# Interface substitutions in a minibinder against a barstar domain-containing protein

The target is a barstar (barnase inhibitor) domain-containing protein from Ectothiorhodospira.

Target sequence: MLPEAIVEAVLHGTKPIIEAPLEGELEALMETLQARGLRVVRVDRAPVFDKDTLLHALYQSCGLPAWFGFNWDALADTLGDDEIHEAKSVVLVFGHFSLLRQRSPDTCDTFLDILADATDLPHGWVRQALLLN

Starting minibinder sequence: SREQEELGEKLRRLMERFLDIAKDYPAEQILEDMEYFKIYLRFWAAYKGPEFKEVAEKVIRQLEERVREIIERQ

Computed backbone of the complex, before any changes:
């Protein structure tokens, strides 16, 4: 998927979760989105390959509060909490999402279910998730 | 202690999975990823308690040596 198509989908689409191969440079895509005024958060700066690495990466990259409990219920609660981030203000980015899908498919499925529910919440702060490769 | 040894073994296993993934990356990416992974390792030790700090630092020293060896072979 070309970076330009991803940018158009983010700006004008109704699709909160985009899973696609990136045909371009991830940093350039993120800079383009940031220049358009979006809050872009790269989650997998270090490899994300299981539940522990996923939850910790979300904690650090999104600046989750110190009381975050590192479990699925805590994640679901925090994604819906507009005191943490303004509603619909964050674009989450994975650069190597297939690593989680391949190494921990059950974890990946649970995360996607939680993420889909969170993006449906009116006070949820995830605007979109870019699950790239 | 037994809990310290268990954490050390867990962190070494995570280190080996990290190294297996990272070994195919360019050196600049490996070094950047390692710095974030060190934060992850230190977080787990701090989360368990202050007596676990040296457990993480020992694994971090092994990680740094292993990354150096990978980069030198490129």
């Amino acid at each position: 998927m070309l970076p330009e198509a991803i940018v158009e989908a983010v700006l004008h689409g109704t699709k909160p979760i985009i899973e696609a191969p990136l045909e371009g440079e991830l940093e350039a895509l993120m800079e383009t989105l940031q220049a358009r005024g979006l809050r872009v958060v790269r989650v997998d700066r270090a490899p994300v390959f299981d539940k522990d690495t996923l939850l910790h990466a979300l904690y650090q990259s999104c600046g989750l509060p110190a009381w975050f409990g590192f479990n699925w219920d805590a994640l679901a609660d925090t994604l819906g909490d507009d005191e943490i981030h303004e509603a619909k203000s964050v674009v989450l980015v994975f650069g190597h999402f297939s690593l989680l899908r391949q190494r921990s498919p059950d974890t990946c499925d649970t995360f996607l279910d939680i993420l889909a529910d969170a993006t449906d919440l009116p006070h949820g702060w995830v605007r979109q998730a870019l699950l790239l490769n | 202690s037994r809990e310290q040894e268990e954490l050390g073994e867990k962190l070494r296993r995570l280190m080996e999975r990290f190294l297996d993934i990272a070994k195919d990356y360019p050196a600049e990416q490996i070094l950047e990823d390692m710095e974030y992974f060190k934060i992850y390792l230190r977080f787990w030790a701090a989360y368990k308690g202050p007596e676990f700090k040296e457990v993480a630092e020992k694994v971090i020293r092994q990680l740094e040596e292993r990354v150096r060896e990978i980069i030198e072979r490129q």

All structures and binding effects described here are predicted by computation rather than measured.

## Contacts around target His56 and Phe49

With p.Tyr40Ile in place, the binder is predicted to engage the target far better than the starting design, the initial reference. Tyr40, in binder helix 2, lies against Asp52, Thr53 and His56 on a target helix. Isoleucine retains only His56, while binder Phe37 gains contact with target Phe49. The smaller side chain may let neighbouring residues settle closer to the target. This mutant becomes the reference, the best design so far and the background for subsequent mutations.

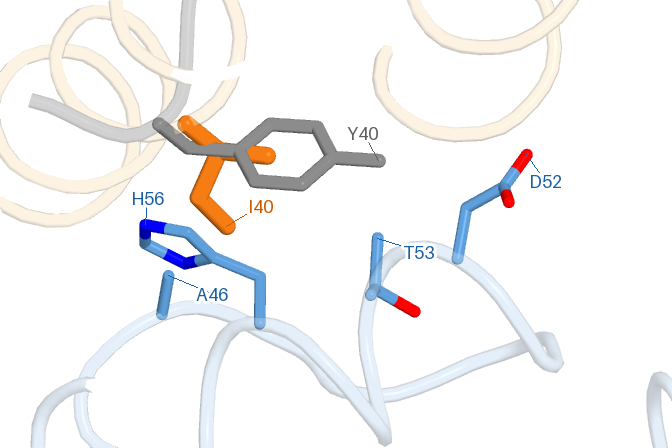
Binder p.Tyr40Ile, with the old side chain in gray, the new in orange, and target Ala46, Asp52, Thr53 and His56 in blue. The close-ups each come from a single predicted structure, whose polar contacts are dashed; the text follows the consensus of the predictions, so the two can differ.

If the binder takes on p.Ile21Asp, its engagement is expected to be severely impaired. Ile21, in helix 1, rests on target Phe49 and Leu99, whereas the mutant cannot be placed reliably on the target. A short, charged side chain probably gives up water here without finding a compensating partner. Ile21 is retained.

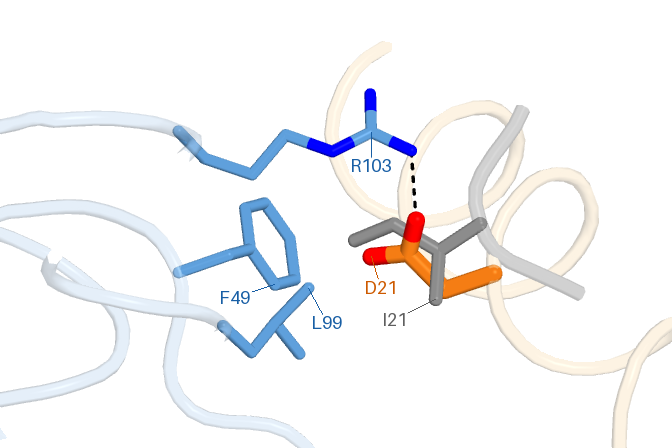
Binder p.Ile21Asp beside target Phe49, Leu99 and Arg103.

Provided p.Phe43Asp is present, the binder's predicted hold loosens greatly. Phe43, in helix 2, meets the rings of target His56, Tyr59 and Phe70, and no dependable complex emerges with aspartate. A carboxylate may be poorly accommodated among these aromatic groups. The reference is unchanged.

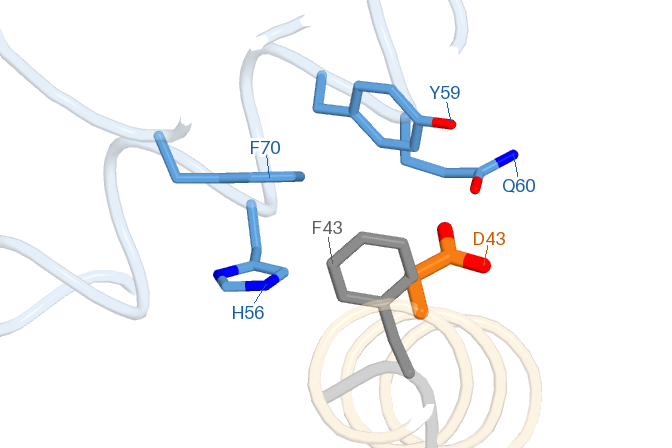
Binder p.Phe43Asp with target His56, Tyr59, Gln60 and Phe70.

According to the structural model, p.Trp44Tyr sharply decreases binding. Trp44, also in helix 2, touches target Asp52 and Phe70. Tyrosine preserves aromatic character, yet the mutant's binding mode is uncertain, and the contacts do not explain the loss. The mutation is dropped.

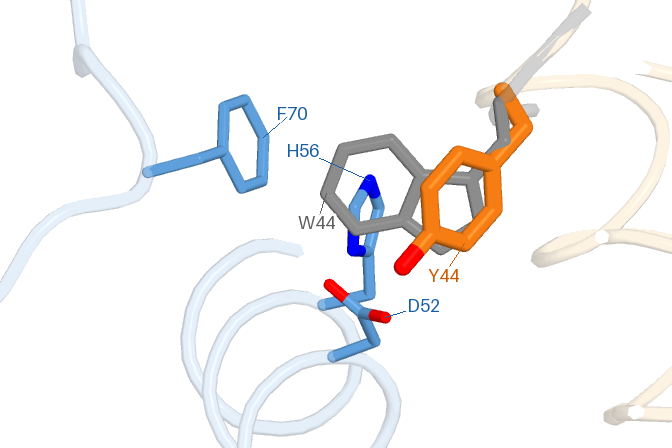
Binder p.Trp44Tyr near target Asp52, His56 and Phe70.

The p.Leu14Arg mutant shows much poorer predicted binding. Leu14, in helix 1, sits against Phe49 in a target loop; with arginine, no well-defined arrangement is found. A long, charged side chain presumably disrupts this compact hydrophobic contact. Leu14 stays.

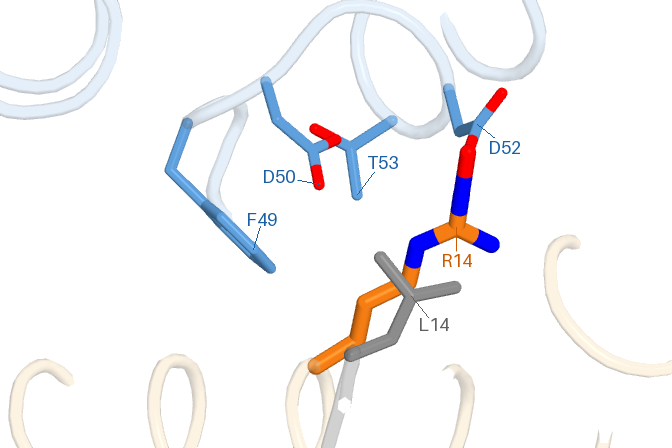
Binder p.Leu14Arg with target Phe49, Asp50, Asp52 and Thr53.

## Target Arg103, the Pro47 loop and the His56 helix

With p.Asp20Glu in place, the modelled binder engages the target less well than the reference. Asp20, in helix 1, forms a salt bridge with target Arg103, and so does glutamate. The contacts alone do not account for the difference, although the longer side chain may be costlier to hold in position. Asp20 is kept.

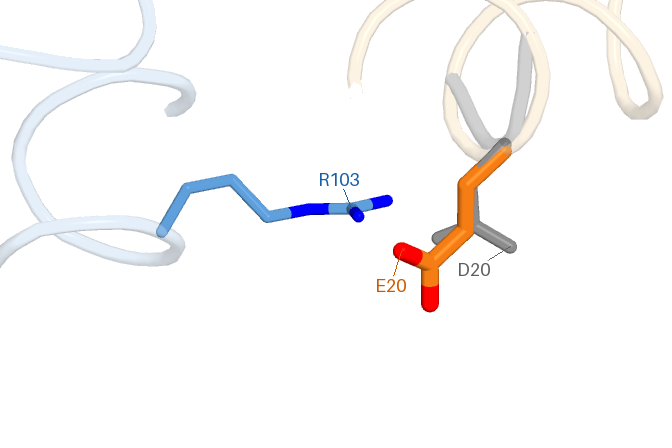
Binder p.Asp20Glu and target Arg103.

If the binder acquires p.Phe18Asn, its engagement is predicted to suffer greatly. Phe18, in helix 1, covers target Pro47 and Phe49, but the asparagine mutant has no trustworthy placement. A small polar amide probably cannot replace the broad nonpolar face of the ring. The reference stands.

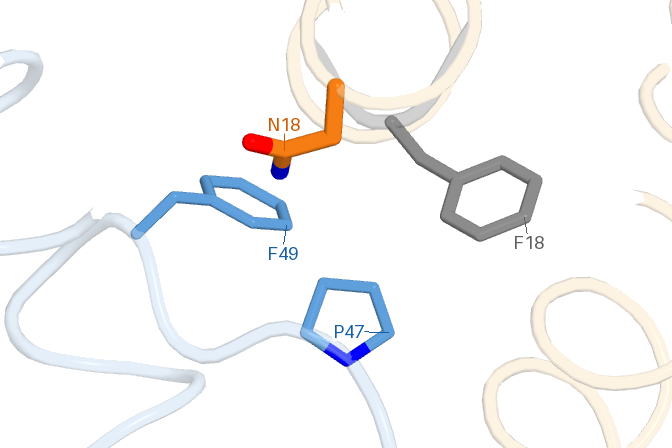
Binder p.Phe18Asn, superimposed on the reference pose, with target Pro47 and Phe49.

Provided p.Trp44Ile is present, the binder's hold is expected to tighten. Tryptophan's contacts with target Asp52 and Phe70 give way to packing between isoleucine and target His56. Since tyrosine is also smaller than tryptophan and fares badly, the benefit may lie in a branched aliphatic shape rather than reduced size alone. The mutation joins p.Tyr40Ile in the reference.

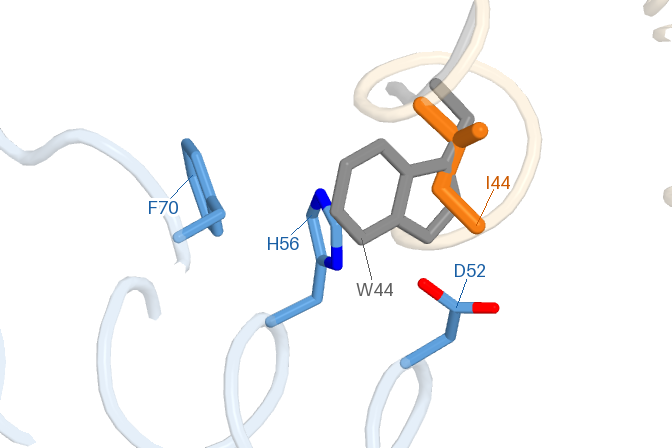
Binder p.Trp44Ile near target Asp52, His56 and Phe70.

In the structural model, p.Asp20Arg strongly decreases binding. The acidic partner of target Arg103 is replaced by a positive side chain, and the complex is no longer predicted with confidence. Repulsion between the arginines is a plausible cause. The mutation is not carried forward.

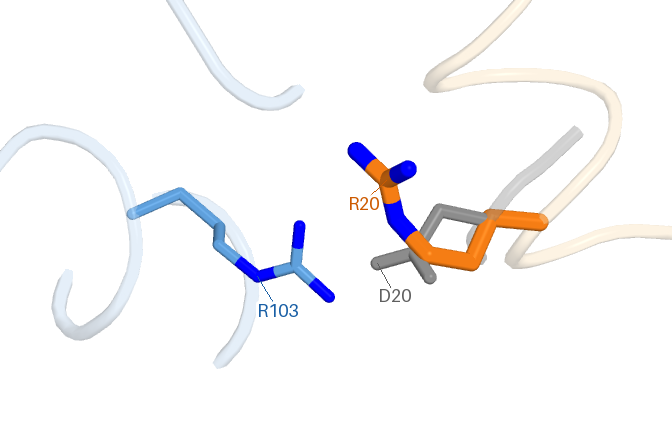
Binder p.Asp20Arg and target Arg103.

The p.Ile21Leu mutant shows far poorer computed binding. Isoleucine contacts target Phe49 and Leu99, whereas its isomer yields no reliable docking. Hydrophobicity alone therefore seems insufficient: the site may require branching at the β-carbon, next to the backbone, while leucine branches one carbon further out. Ile21 remains.

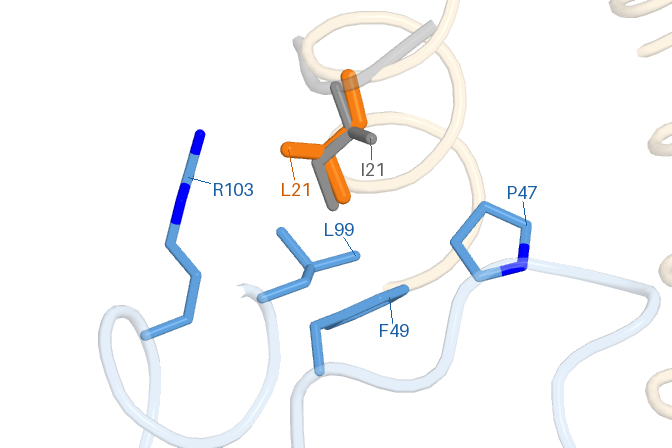
Binder p.Ile21Leu among target Pro47, Phe49, Leu99 and Arg103.

## The surface spanning target Phe49 and Arg103

With p.Arg17Thr in place, predicted engagement is better than that of the reference. Arg17, in helix 1, lies on target Phe49 and forms a salt bridge with target Asp50. Threonine gives up the bridge, keeps the Phe49 contact and touches target Arg103, while binder Phe37 gains target Ala46. Closer packing, or removal of a positive charge near Arg103, may outweigh the lost ion pair. Thr17 enters the reference.

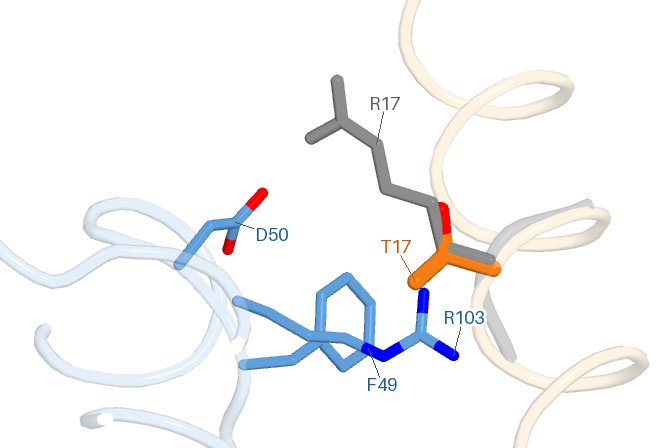
Binder p.Arg17Thr with target Phe49, Asp50 and Arg103.

If the binder takes on p.Phe18Lys, its engagement is expected to be heavily impaired. In the current reference Phe18 leans on target Pro47; with lysine, the binder's position is unresolved. Together with the asparagine result, this suggests that the loop needs a nonpolar surface that neither replacement supplies. Phe18 is retained.

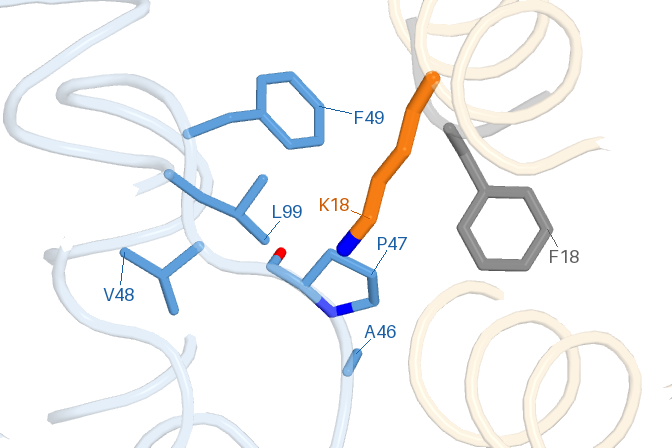
Binder p.Phe18Lys, superimposed on the reference pose, with target Ala46, Pro47, Val48, Phe49 and Leu99.

When p.Ile21Glu is present, the modelled hold loosens greatly. Ile21 now contacts target Pro47, Phe49, Leu99 and Arg103. Glutamate keeps Leu99 and forms a salt bridge with Arg103, but loses Pro47 and Phe49, and binder Asp33 also parts from target Pro47. The new ion pair apparently cannot repay the lost packing against the loop. The reference keeps isoleucine.

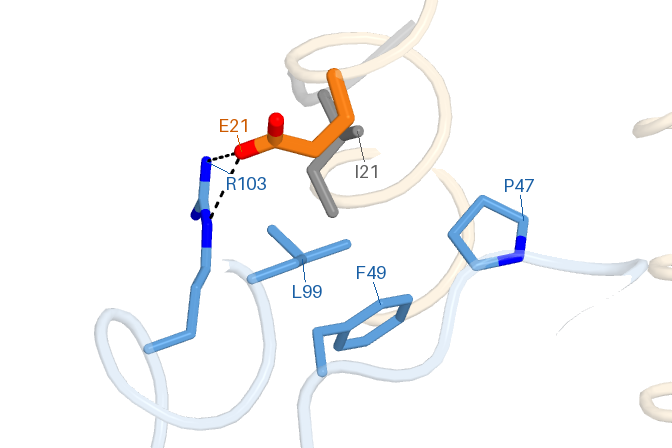
Binder p.Ile21Glu among target Pro47, Phe49, Leu99 and Arg103.

According to the model, p.Asp20Gln leaves binding essentially unaffected. A hydrogen bond to target Arg103 replaces the salt bridge, suggesting that a neutral acceptor suffices. Because glutamine is about as long as glutamate, length alone cannot explain the poorer result with p.Asp20Glu. Asp20 stays in the reference.

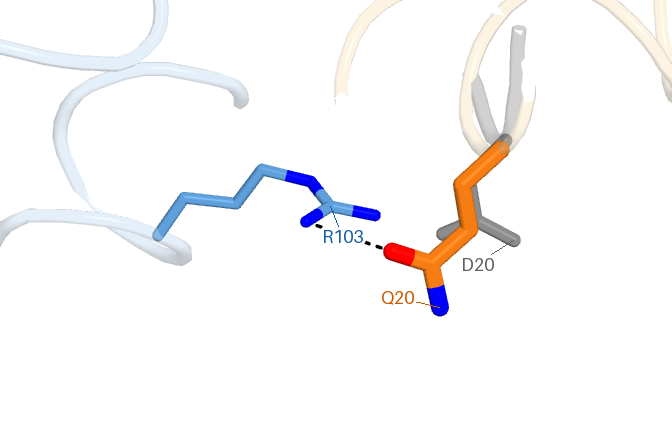
Binder p.Asp20Gln and target Arg103.

## The helical face at target His56 and Gln60

The p.Ile40Thr mutant shows poorer predicted binding. Threonine exchanges isoleucine's contact with target His56 for one with Ala46 and a hydrogen bond to Gln60. Across the interface, binder Thr17 and Ile21 both lose touch with target Arg103, which suggests a shift in how the binder sits. Given the result for tyrosine, position 40 appears to suit a medium-sized nonpolar residue, and Ile40 is kept.

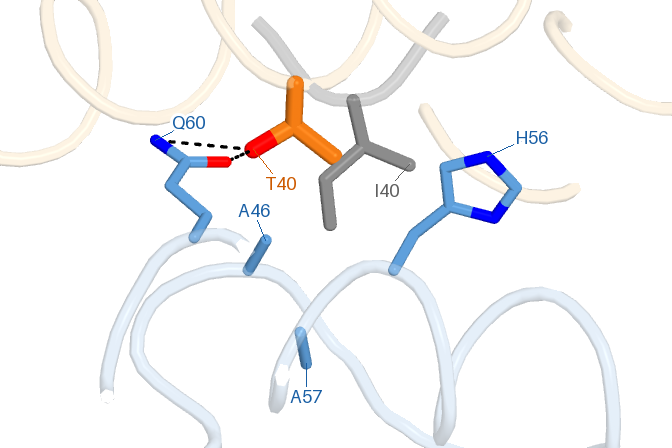
Binder p.Ile40Thr with target Ala46, His56, Ala57 and Gln60.

Provided p.Phe43Ser is present, the binder's hold is predicted to tighten greatly. Phenylalanine lies against target His56, Tyr59 and Phe70, whereas serine both touches and hydrogen-bonds to target His56 and Gln60. Binder Ile40 also gains target Thr53, and binder Tyr47 meets target Gly69, hydrogen-bonding to its backbone. A small, neutral hydroxyl may let helix 2 approach more closely while satisfying polar partners. Aspartate, though also small, brings a charge and is assessed in an earlier background containing Trp44. Ser43 is adopted.

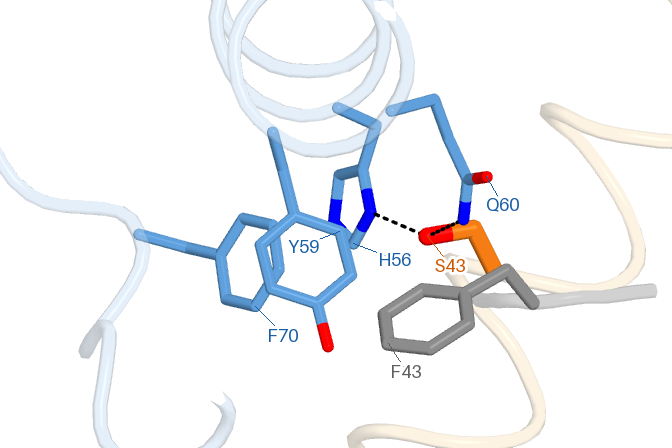
Binder p.Phe43Ser with target His56, Tyr59, Gln60 and Phe70.

## The interface as a whole

The highest-ranked design combines p.Arg17Thr, p.Tyr40Ile, p.Phe43Ser and p.Trp44Ile. It is predicted to bind far better than the starting design, and its interface is modelled with confidence.

Final sequence: SREQEELGEKLRRLMETFLDIAKDYPAEQILEDMEYFKIILRSIAAYKGPEFKEVAEKVIRQLEERVREIIERQ

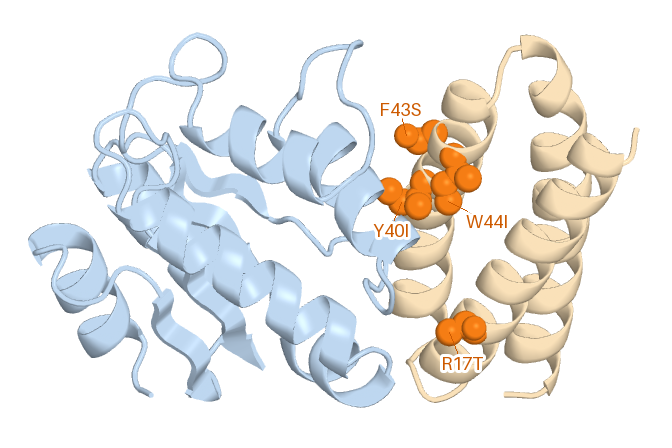
The final complex, with the target in pale blue, the binder in pale orange and side chains that differ from the start as orange spheres.

On binder helix 1, the predictions favour Leu14, Phe18 and Ile21 as a hydrophobic surface against target Pro47, Phe49 and Leu99. Every polar or charged replacement examined at these positions is strongly disfavoured, as is even leucine at position 21. Beside this patch, compact threonine is preferred to arginine at position 17. Position 20 pairs best with target Arg103 as aspartate or glutamine; glutamate serves less well, and arginine is to be avoided.

On binder helix 2, the predictions favour compact side chains around target His56: isoleucine at positions 40 and 44, and at position 43 a small, uncharged hydrogen-bonding residue, serine, that also reaches target Gln60. They count against the aromatic residues examined at these positions, as well as threonine at 40 and aspartate at 43. Overall, predicted binding to this target benefits from closely fitting side chains, and an added salt bridge or hydrogen bond need not help when it costs packing elsewhere.